A lone histidine sits on the helical face of this target, an Hpt domain-containing protein from Gammaproteobacteria, sharing the site with several leucines and a run of acidic residues. The binder was a 124-residue nanobody. Every structure and outcome here is a prediction, with no affinity measurements behind it.

Target sequence: MIEAEDAVNYDALGALRSVLGLEFADLIRDFNEQMATGLARMEFALAQQDSARIRSIAHTLKGSALSLHCKPLADCCARVERGADQLAVGNEGSLLEDLRDSVRATVRAIDDWIG

Starting nanobody: QVQLVESGGSLVQPGGSLRLSCAASGRTSSIEAMGWFRQAPGKEREFVAAISRDGDSTNYADSAKGRFTLSRDNTKNTVYLQMNSLKPDDTAVYYCAASGKAFLTRLASLYDYWGQGTQVTVSS

Here is the predicted structure of the unmutated complex.
Amino acid sequence: MIEAEDAVNYDALGALRSVLGLEFADLIRDFNEQMATGLARMEFALAQQDSARIRSIAHTLKGSALSLHCKPLADCCARVERGADQLAVGNEGSLLEDLRDSVRATVRAIDDWIG
Amino acid sequence: QVQLVESGGSLVQPGGSLRLSCAASGRTSSIEAMGWFRQAPGKEREFVAAISRDGDSTNYADSAKGRFTLSRDNTKNTVYLQMNSLKPDDTAVYYCAASGKAFLTRLASLYDYWGQGTQVTVSS
């Protein structure tokens, strides 16, 4: 149960916006694209039962979420990273759906905050 | 510290192919993303592509999609940019860059380490 305001540390994100100025929108676009392609590549890795690749992709998405101060998303990525072996054999099916939901919530929260 | 050395820049004809390499040395365990930028004379530095530490995630500029492939040799600290269907507009100095952040971003200001560049010239 993550509320939109809890999905992101808005004070930290605001500080980053101040430093980057006009480039902030480009960073957010790159982040959103990275999340979307990461999910797609994770689906492909799951279809190949490739737990190492699931783990690697989750690790990268976690790092990006932490860098953008999106702790709930980073925590979700960490759970996928830890559960990669179980995901690969068809277990823990809710983990991937939870990640998808967390990405959606985070992207929405940032978009709403930007206005 | 991390050092990046590019190689492979050359003169090629339009439609040709070229493979650039970037070898990383030093404290390479701190690198979470590597990428390529390019700069033509009189133009701003332009993002080309970026790849995650493990090679499993990439981001490509629109101008590179479908023509360029970025890959990583996991036994060497080296990334490769395979450039196909080269056009005169691809003429530039190509710079390798690396970041301690996992962003696969087009923002040059977020990359901490840079190579000295390698010249690619596409001309008949």
């Amino acid at each position: 149960m993550i509320e939109a305001e809890d999905a992101v540390n808005y004070d930290a994100l605001g500080a980053l916006r101040s430093v980057l100025g006009l480039e902030f929108a480009d960073l957010i676009r790159d982040f959103n694209e990275q999340m979307a392609t990461g999910l797609a590549r994770m689906e492909f890795a799951l279809a190949q039962q490739d737990s190492a690749r699931i783990r690697s992709i989750a690790h990268t998405l976690k790092g990006s979420a932490l860098s953008l101060h999106c702790k709930p998303l980073a925590d979700c990525c960490a759970r996928v990273e830890r559960g990669a072996d179980q995901l690969a054999v068809g277990n823990e099916g809710s983990l991937l759906e939870d990640l998808r939901d967390s990405v959606r919530a985070t992207v929405r929260a940032i978009d709403d905050w930007i206005g | 510290q991390v050092q990046l050395v590019e190689s492979g820049g050359s003169l090629v004809q339009p439609g040709g192919s070229l493979r650039l390499s970037c070898a990383a040395s030093g404290r390479t365990s701190s690198i979470e993303a590597m990428g390529w930028f390019r700069q033509a004379p009189g133009k701003e530095r332009e993002f080309v592509a970026a790849i995650s530490r493990d090679g499993d995630s990439t981001n490509y500029a629109d101008s590179a999609k479908g023509r360029f492939t970025l890959s990583r040799d996991n036994t060497k600290n080296t990334v490769y940019l395979q450039m196909n269907s080269l056009k005169p507009d691809d003429t530039a100095v190509y710079y390798c860059a690396a970041s301690g952040k996992a962003f696969l971003t087009r923002l040059a200001s977020l990359y901490d380490y840079w190579g000295q560049g390698t010249q690619v010239t596409v001309s008949s």

Numbering runs sequentially along each chain, not by an antibody scheme. Each round made substitutions in the template, meaning the best nanobody so far.

## Round 1: Ser52→Ile + Ser57→Gln

Both CDR2 serines only grazed the target, Ser52 at Thr60 and Ser57 at Arg41 and Thr60. The predicted change in binding for Ser52→Ile + Ser57→Gln was essentially none, so the template stayed.

Ile52 packed against target Thr60, while Gln57 reached toward Gln34, Thr37, Gly38, Arg41, Thr60 and Leu61 without settling against them. Contacts appeared in CDR3, but binder Asp54 lost its hold on target Ser56, so gains and losses may have cancelled.

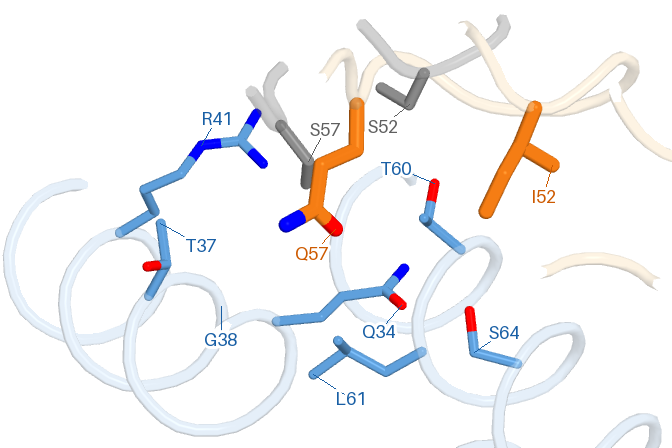
Ser52→Ile + Ser57→Gln, with old side chains in gray, new ones in orange, and target residues including Thr37, Arg41 and Thr60 in blue. Only one of the repeated predictions is pictured each time, with dashes for its possible hydrogen bonds; the text goes by what most predictions agree on, which may be fewer bonds.

## Round 2: Lys101→Leu

Lys101 in CDR3 made only glancing contact with target Ser67. The predicted grip of the Lys101→Leu variant tightened, and it became the template.

Leu101 touched Ser67 just as lightly, but its neighbors rearranged. Binder Ala102 traded its contacts with target Gln34 and Gly63 for a backbone-to-backbone hydrogen bond with Ser64. The Leu104 backbone bonded to target Gln34, Phe103 met target Asp30, and Leu110 left target Leu27. The benefit was probably indirect, through how the loop sat.

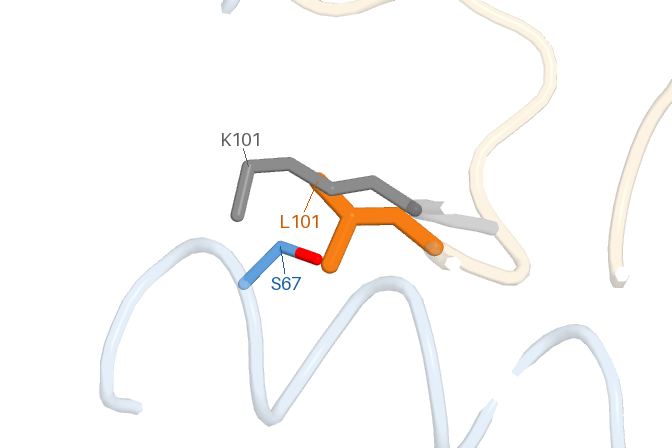
Lys101→Leu beside target Ser67.

## Round 3: Arg106→Phe

Arg106 in CDR3 lay against target Asp26 and Asp30, close to the like-charged Arg29. It formed salt bridges with Asp30 and Glu33, and its backbone also bonded to Asp30. What Arg106→Phe did, basically, was reduce predicted binding sharply, and it was dropped.

The variant could not be placed reliably on the target, leaving no contacts to read. A rigid, greasy ring was plausibly a poor match for such a charged patch.

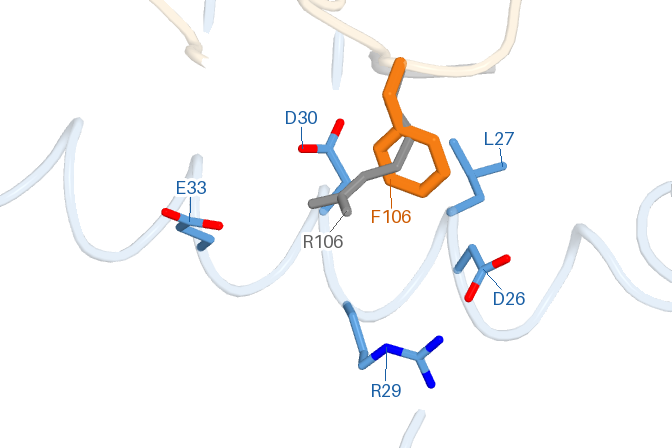
Arg106→Phe with target Asp26, Arg29, Asp30 and Glu33.

## Round 4: Phe103→Trp

Phe103 in CDR3 nestled among target Leu27, Asp30, Phe31, Ser64, Ser67 and Leu68. For Phe103→Trp, the computed change in binding was a large decrease, so phenylalanine stayed.

Again, no trustworthy bound structure emerged. The likeliest explanation is size, since a pocket enclosed by helices may have little room for tryptophan's second ring.

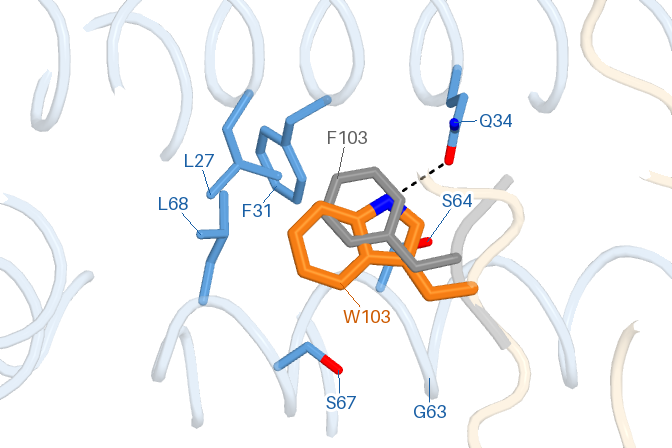
Phe103→Trp among target Leu27, Phe31, Ser64 and Leu68.

## Round 5: Ser57→Leu

Ser57 in CDR2 only brushed target Arg41, Ile57 and Thr60. The modelled grip of the Ser57→Leu variant tightened greatly, making it the new template.

Leucine packed against all three of those target residues, plus Thr37 and Gly38. A glycine in a helix leaves a hollow on the surface, and leucine probably filled it. The polar glutamine in round 1 had reached the same area without packing, although it came with a second substitution.

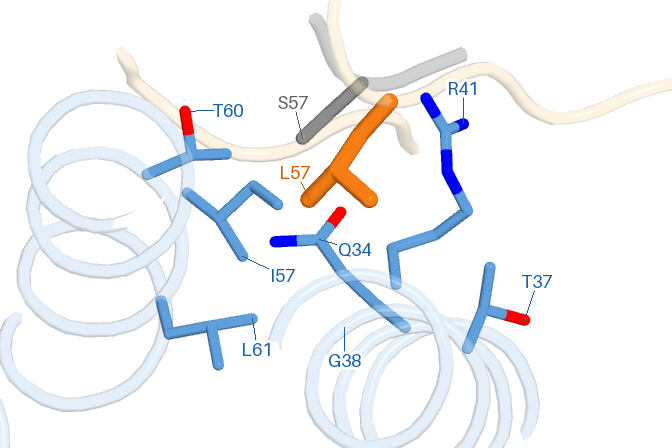
Ser57→Leu with target Thr37, Gly38, Arg41, Ile57 and Thr60.

## Round 6: Arg53→Lys + Leu101→Ala

The binder's Arg53, in CDR2, rested on target His59, while Leu101 skimmed target Ser67. What Arg53→Lys + Leu101→Ala did was leave predicted binding about where it was, and neither was kept.

Lys53 had no steady target contact, and Ala101 still skimmed Ser67. Unless the two effects offset each other, the arginine contact was worth little, and the gain in round 2 may have owed more to removing lysine than to adding leucine.

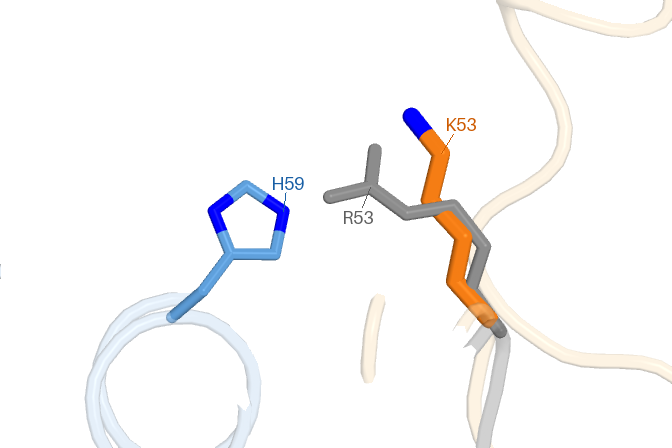
Arg53→Lys beside target His59.

## Round 7: Arg106→Ser + Ser109→Arg

In CDR3, Arg106 held its salt bridges to target Asp30 and Glu33, while Ser109 hardly reached target Leu20 and Glu23. The predicted change in binding for Arg106→Ser + Ser109→Arg was an increase, and both entered the template.

Ser106 hydrogen-bonded to target Asp30 through backbone and side chain. Arg109 formed a salt bridge with target Glu23, lay along Leu20 and bonded to the backbone of Val19. Moving the positive charge may have added an anchor while easing repulsion from target Arg29, but neither substitution can be credited alone.

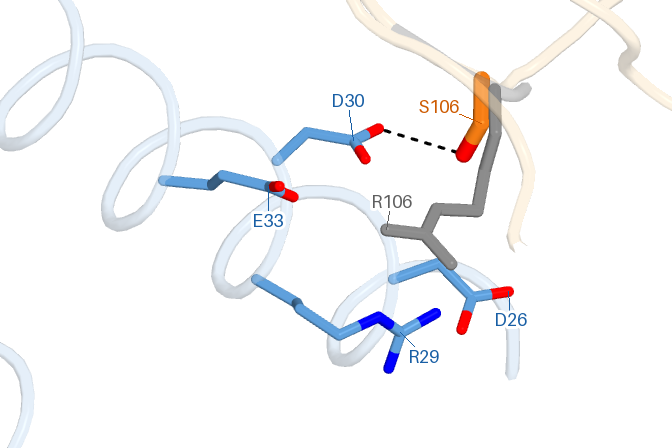
Arg106→Ser with target Asp26, Arg29, Asp30 and Glu33.

## Round 8: Asp54→Gln + Asp56→Asn

Both CDR2 aspartates hydrogen-bonded to target Ser56, and Asp56 also formed a salt bridge with the target's Arg53. The predicted grip of the Asp54→Gln + Asp56→Asn variant loosened drastically, so the template stood.

Gln54 made only faint contacts. Asn56 found hydrogen bonds to target Arg41, Ser56 and Thr60, but the salt bridge was gone, and target His59 lost contacts with binder Glu32 and Arg53. Neutral hydrogen bonds apparently could not replace negative charge beside a target arginine, though this round did not separate the two positions.

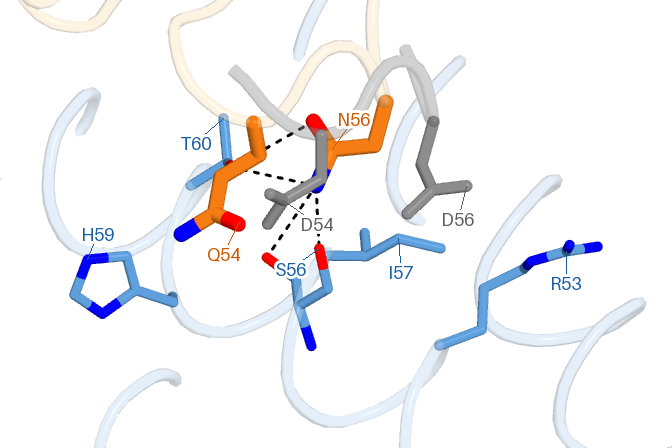
Asp54→Gln + Asp56→Asn with target Arg53, Ser56, His59 and Thr60.

## Round 9: Leu107→Val

Leu107 in CDR3 sat against target Leu20, Glu23, Asp26 and Leu27. Basically, Leu107→Val left expected binding as it was, and leucine was retained.

Valine lost the contact with target Leu20 but kept the other three. A shorter aliphatic side chain seemed to cover enough of this patch.

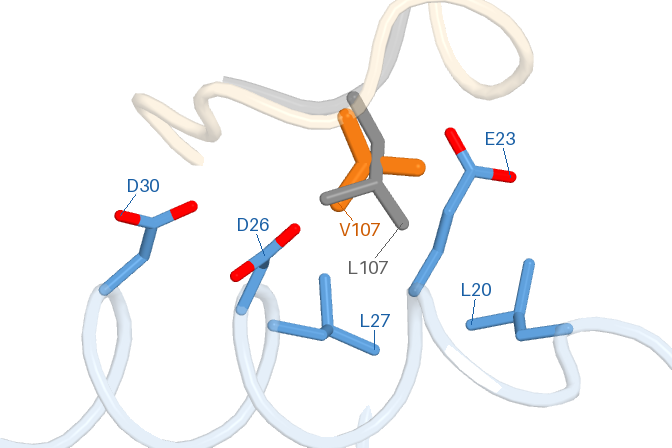
Leu107→Val with target Leu20, Glu23, Asp26 and Leu27.

## Round 10: Asp54→Gly

Binder Asp54 both touched and hydrogen-bonded to target Ser56. The computed change in binding for Asp54→Gly was negligible, and the template was unchanged.

Glycine scarcely reached Ser56. Binder Asp56 gained packing against target Ile57, while binder Arg53 and Leu57 slipped off target His59 and Gly38, respectively. The Asp54 side chain therefore looked dispensable, which points to Asp56→Asn, or to glutamine specifically at 54, as the trouble in round 8.

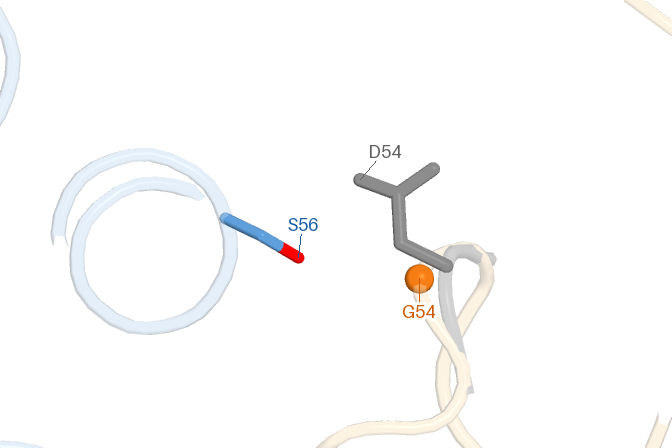
Asp54→Gly beside target Ser56.

## Round 11: Leu107→Phe

Binder Leu107 spanned target Leu20, Glu23, Asp26 and Leu27. With Leu107→Phe, the modelled grip loosened severely, and the variant was discarded.

The ring packed against only Leu20 and Glu23. Farther off, binder Leu57 lost target Thr37 and Gly38, and Phe103 lost target Leu68. Since valine was tolerated, the ring was probably too bulky and shifted the whole nanobody.

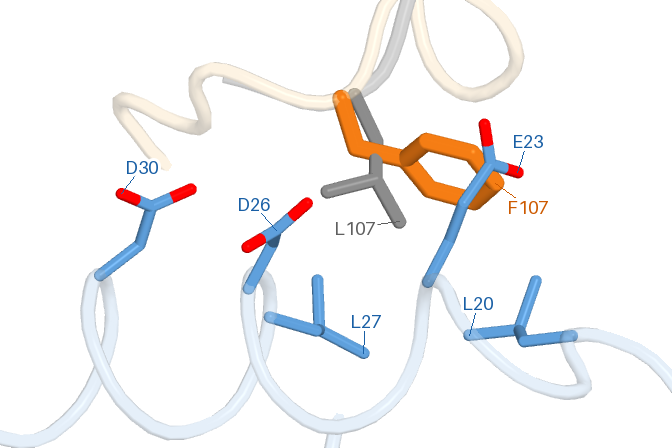
Leu107→Phe with target Leu20, Glu23, Asp26 and Leu27.

## Round 12: Phe103→Asn

In this template, Phe103 contacted target Leu27, Asp30, Phe31, Ser64 and Leu68. What Phe103→Asn did, basically, was leave predicted binding unchanged, so it was not adopted.

Asparagine tucked against target Ser64 and hydrogen-bonded to both Ser64 and Ser67, while the neighboring backbone bonds rearranged. The pocket has a hydrophobic wall and a serine-lined one, and bonds to the second may have made up for packing lost on the first. That fits overcrowding as tryptophan's problem.

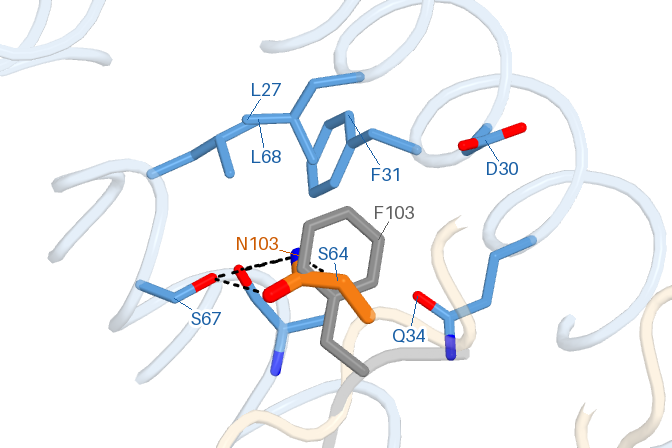
Phe103→Asn among target Leu27, Phe31, Ser64 and Ser67.

## Round 13: Glu32→His

Glu32 in CDR1 leaned on target His59 and hydrogen-bonded to it. The predicted change in binding for Glu32→His was a decrease, so glutamate stayed.

The new histidine barely met His59, and binder Arg53 lost its contact there too. A carboxylate is a good acceptor for a histidine NH, and losing that pairing likely explains the drop.

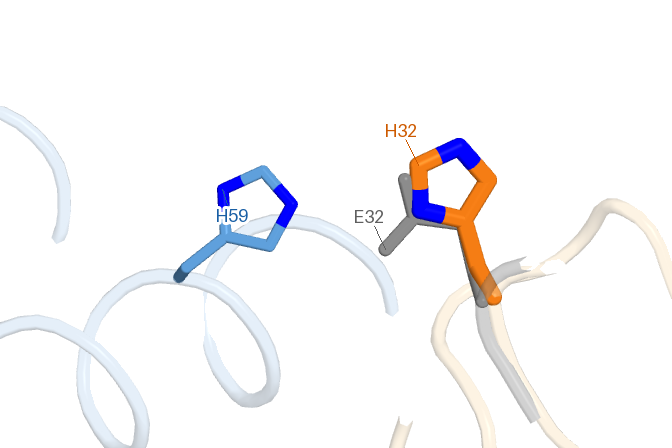
Glu32→His beside target His59.

## Round 14: Thr105→Leu + Leu107→Ser

Thr105 in CDR3 hydrogen-bonded to target Asp30, and Leu107 covered the patch between target Leu20 and Leu27. The computed grip of the Thr105→Leu + Leu107→Ser variant loosened greatly, and neither was carried forward.

Leu105 only grazed target Leu27 and Asp30, Ser107 offered a hydrogen bond to target Glu23 in place of all the leucine's packing, and Phe103 lost target Asp30. Uncovering the hydrophobic patch is a plausible cause, but Leu105 may have contributed.

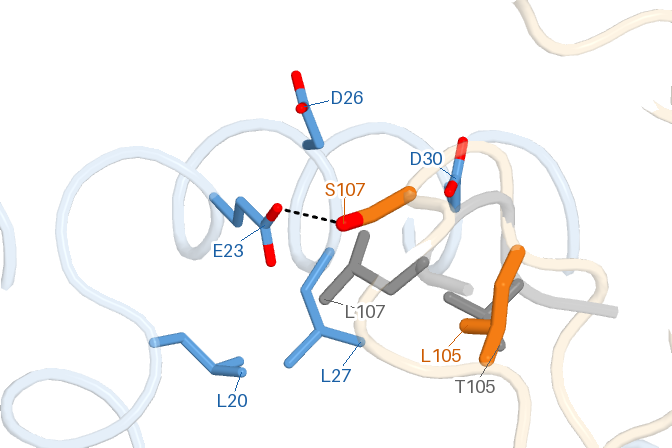
Thr105→Leu + Leu107→Ser with target Leu20, Glu23, Leu27 and Asp30.

## Round 15: Ser52→Tyr

Ser52 in CDR2 lay just within reach of target Thr60. What Ser52→Tyr did was cut predicted binding steeply, and serine remained.

Tyrosine packed against Thr60, but binder Glu32 lost its hydrogen bond to target His59, binder Arg53 came off the same residue, and Phe103 lost target Leu68. Isoleucine had been tolerated here within the round 1 pair, so the larger ring may have propped the interface open.

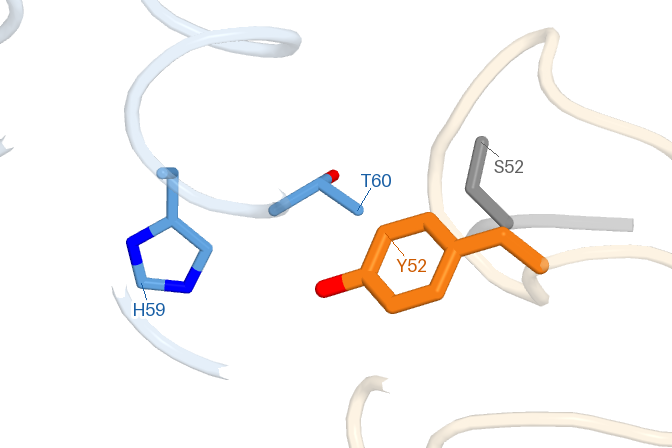
Ser52→Tyr with target His59 and Thr60.

## Round 16: Asp54→His

Binder Asp54 still sat against target Ser56, hydrogen-bonded to it. For Asp54→His, the modelled change in binding was about nil, and the template stayed.

Histidine kept the packing without the hydrogen bond, and binder Arg53 left target His59. Together with the glycine result, this suggested that position 54 needed neither its charge nor that bond.

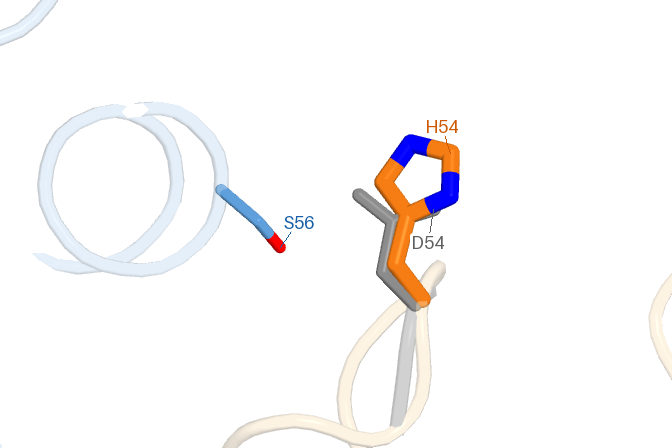
Asp54→His beside target Ser56.

## Round 17: Thr105→Ile

Binder Thr105 contributed a hydrogen bond to target Asp30. The predicted grip of the Thr105→Ile variant neither tightened nor loosened appreciably, so threonine was kept.

Isoleucine exchanged that bond for packing against target Leu27, seemingly an even trade, while binder Leu57 lost target Gly38. Losing the threonine's hydrogen bond was therefore unlikely to explain round 14 by itself.

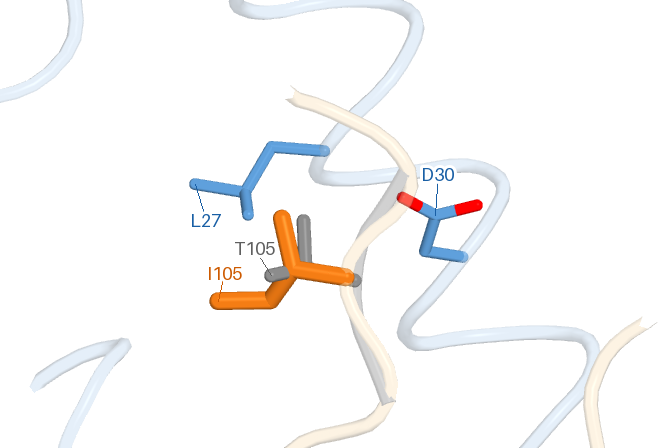
Thr105→Ile with target Leu27 and Asp30.

## The resulting design

The best design was the template from round 7, carrying Ser57→Leu + Lys101→Leu + Arg106→Ser + Ser109→Arg. It was predicted to bind far better than the starting nanobody, with a confidently modelled interface.

Final nanobody: QVQLVESGGSLVQPGGSLRLSCAASGRTSSIEAMGWFRQAPGKEREFVAAISRDGDLTNYADSAKGRFTLSRDNTKNTVYLQMNSLKPDDTAVYYCAASGLAFLTSLARLYDYWGQGTQVTVSS

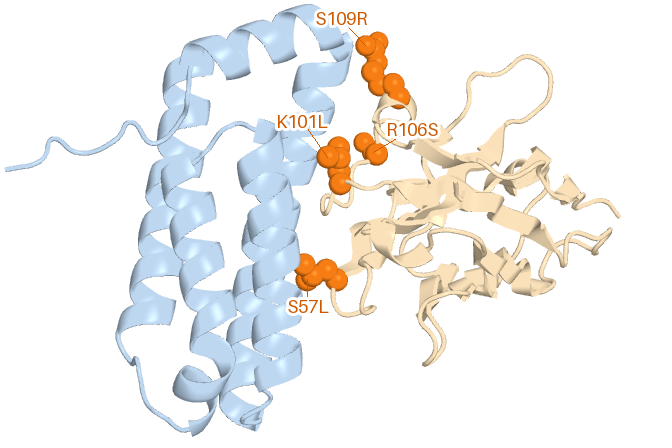
The whole final complex, with the target in pale blue, the binder in pale orange, and side chains that differ from the start as orange spheres.

## What this target wants

In CDR1 and CDR2, the predictions favored leucine at binder position 57, over target Thr37, Gly38 and Ile57, which gave the largest gain. They also favored Glu32 facing target His59 and, less certainly, Asp56 facing target Arg53.

In CDR3, they favored leucine or valine at 107 against target Leu27, and a nonpolar residue over lysine at 101. Ser106 and Arg109 were favored as a pair, engaging target Asp30 and Glu23. Position 103 accepted either phenylalanine's packing or asparagine's hydrogen bonds, and binder positions 54 and 105 also allowed some latitude.

The predictions argued against neutralizing both CDR2 aspartates, and against serine at 107 combined with leucine at 105. Most consistently, they disfavored added aromatic bulk at binder positions 52, 103, 106 and 107, where each such substitution brought a large loss in predicted binding.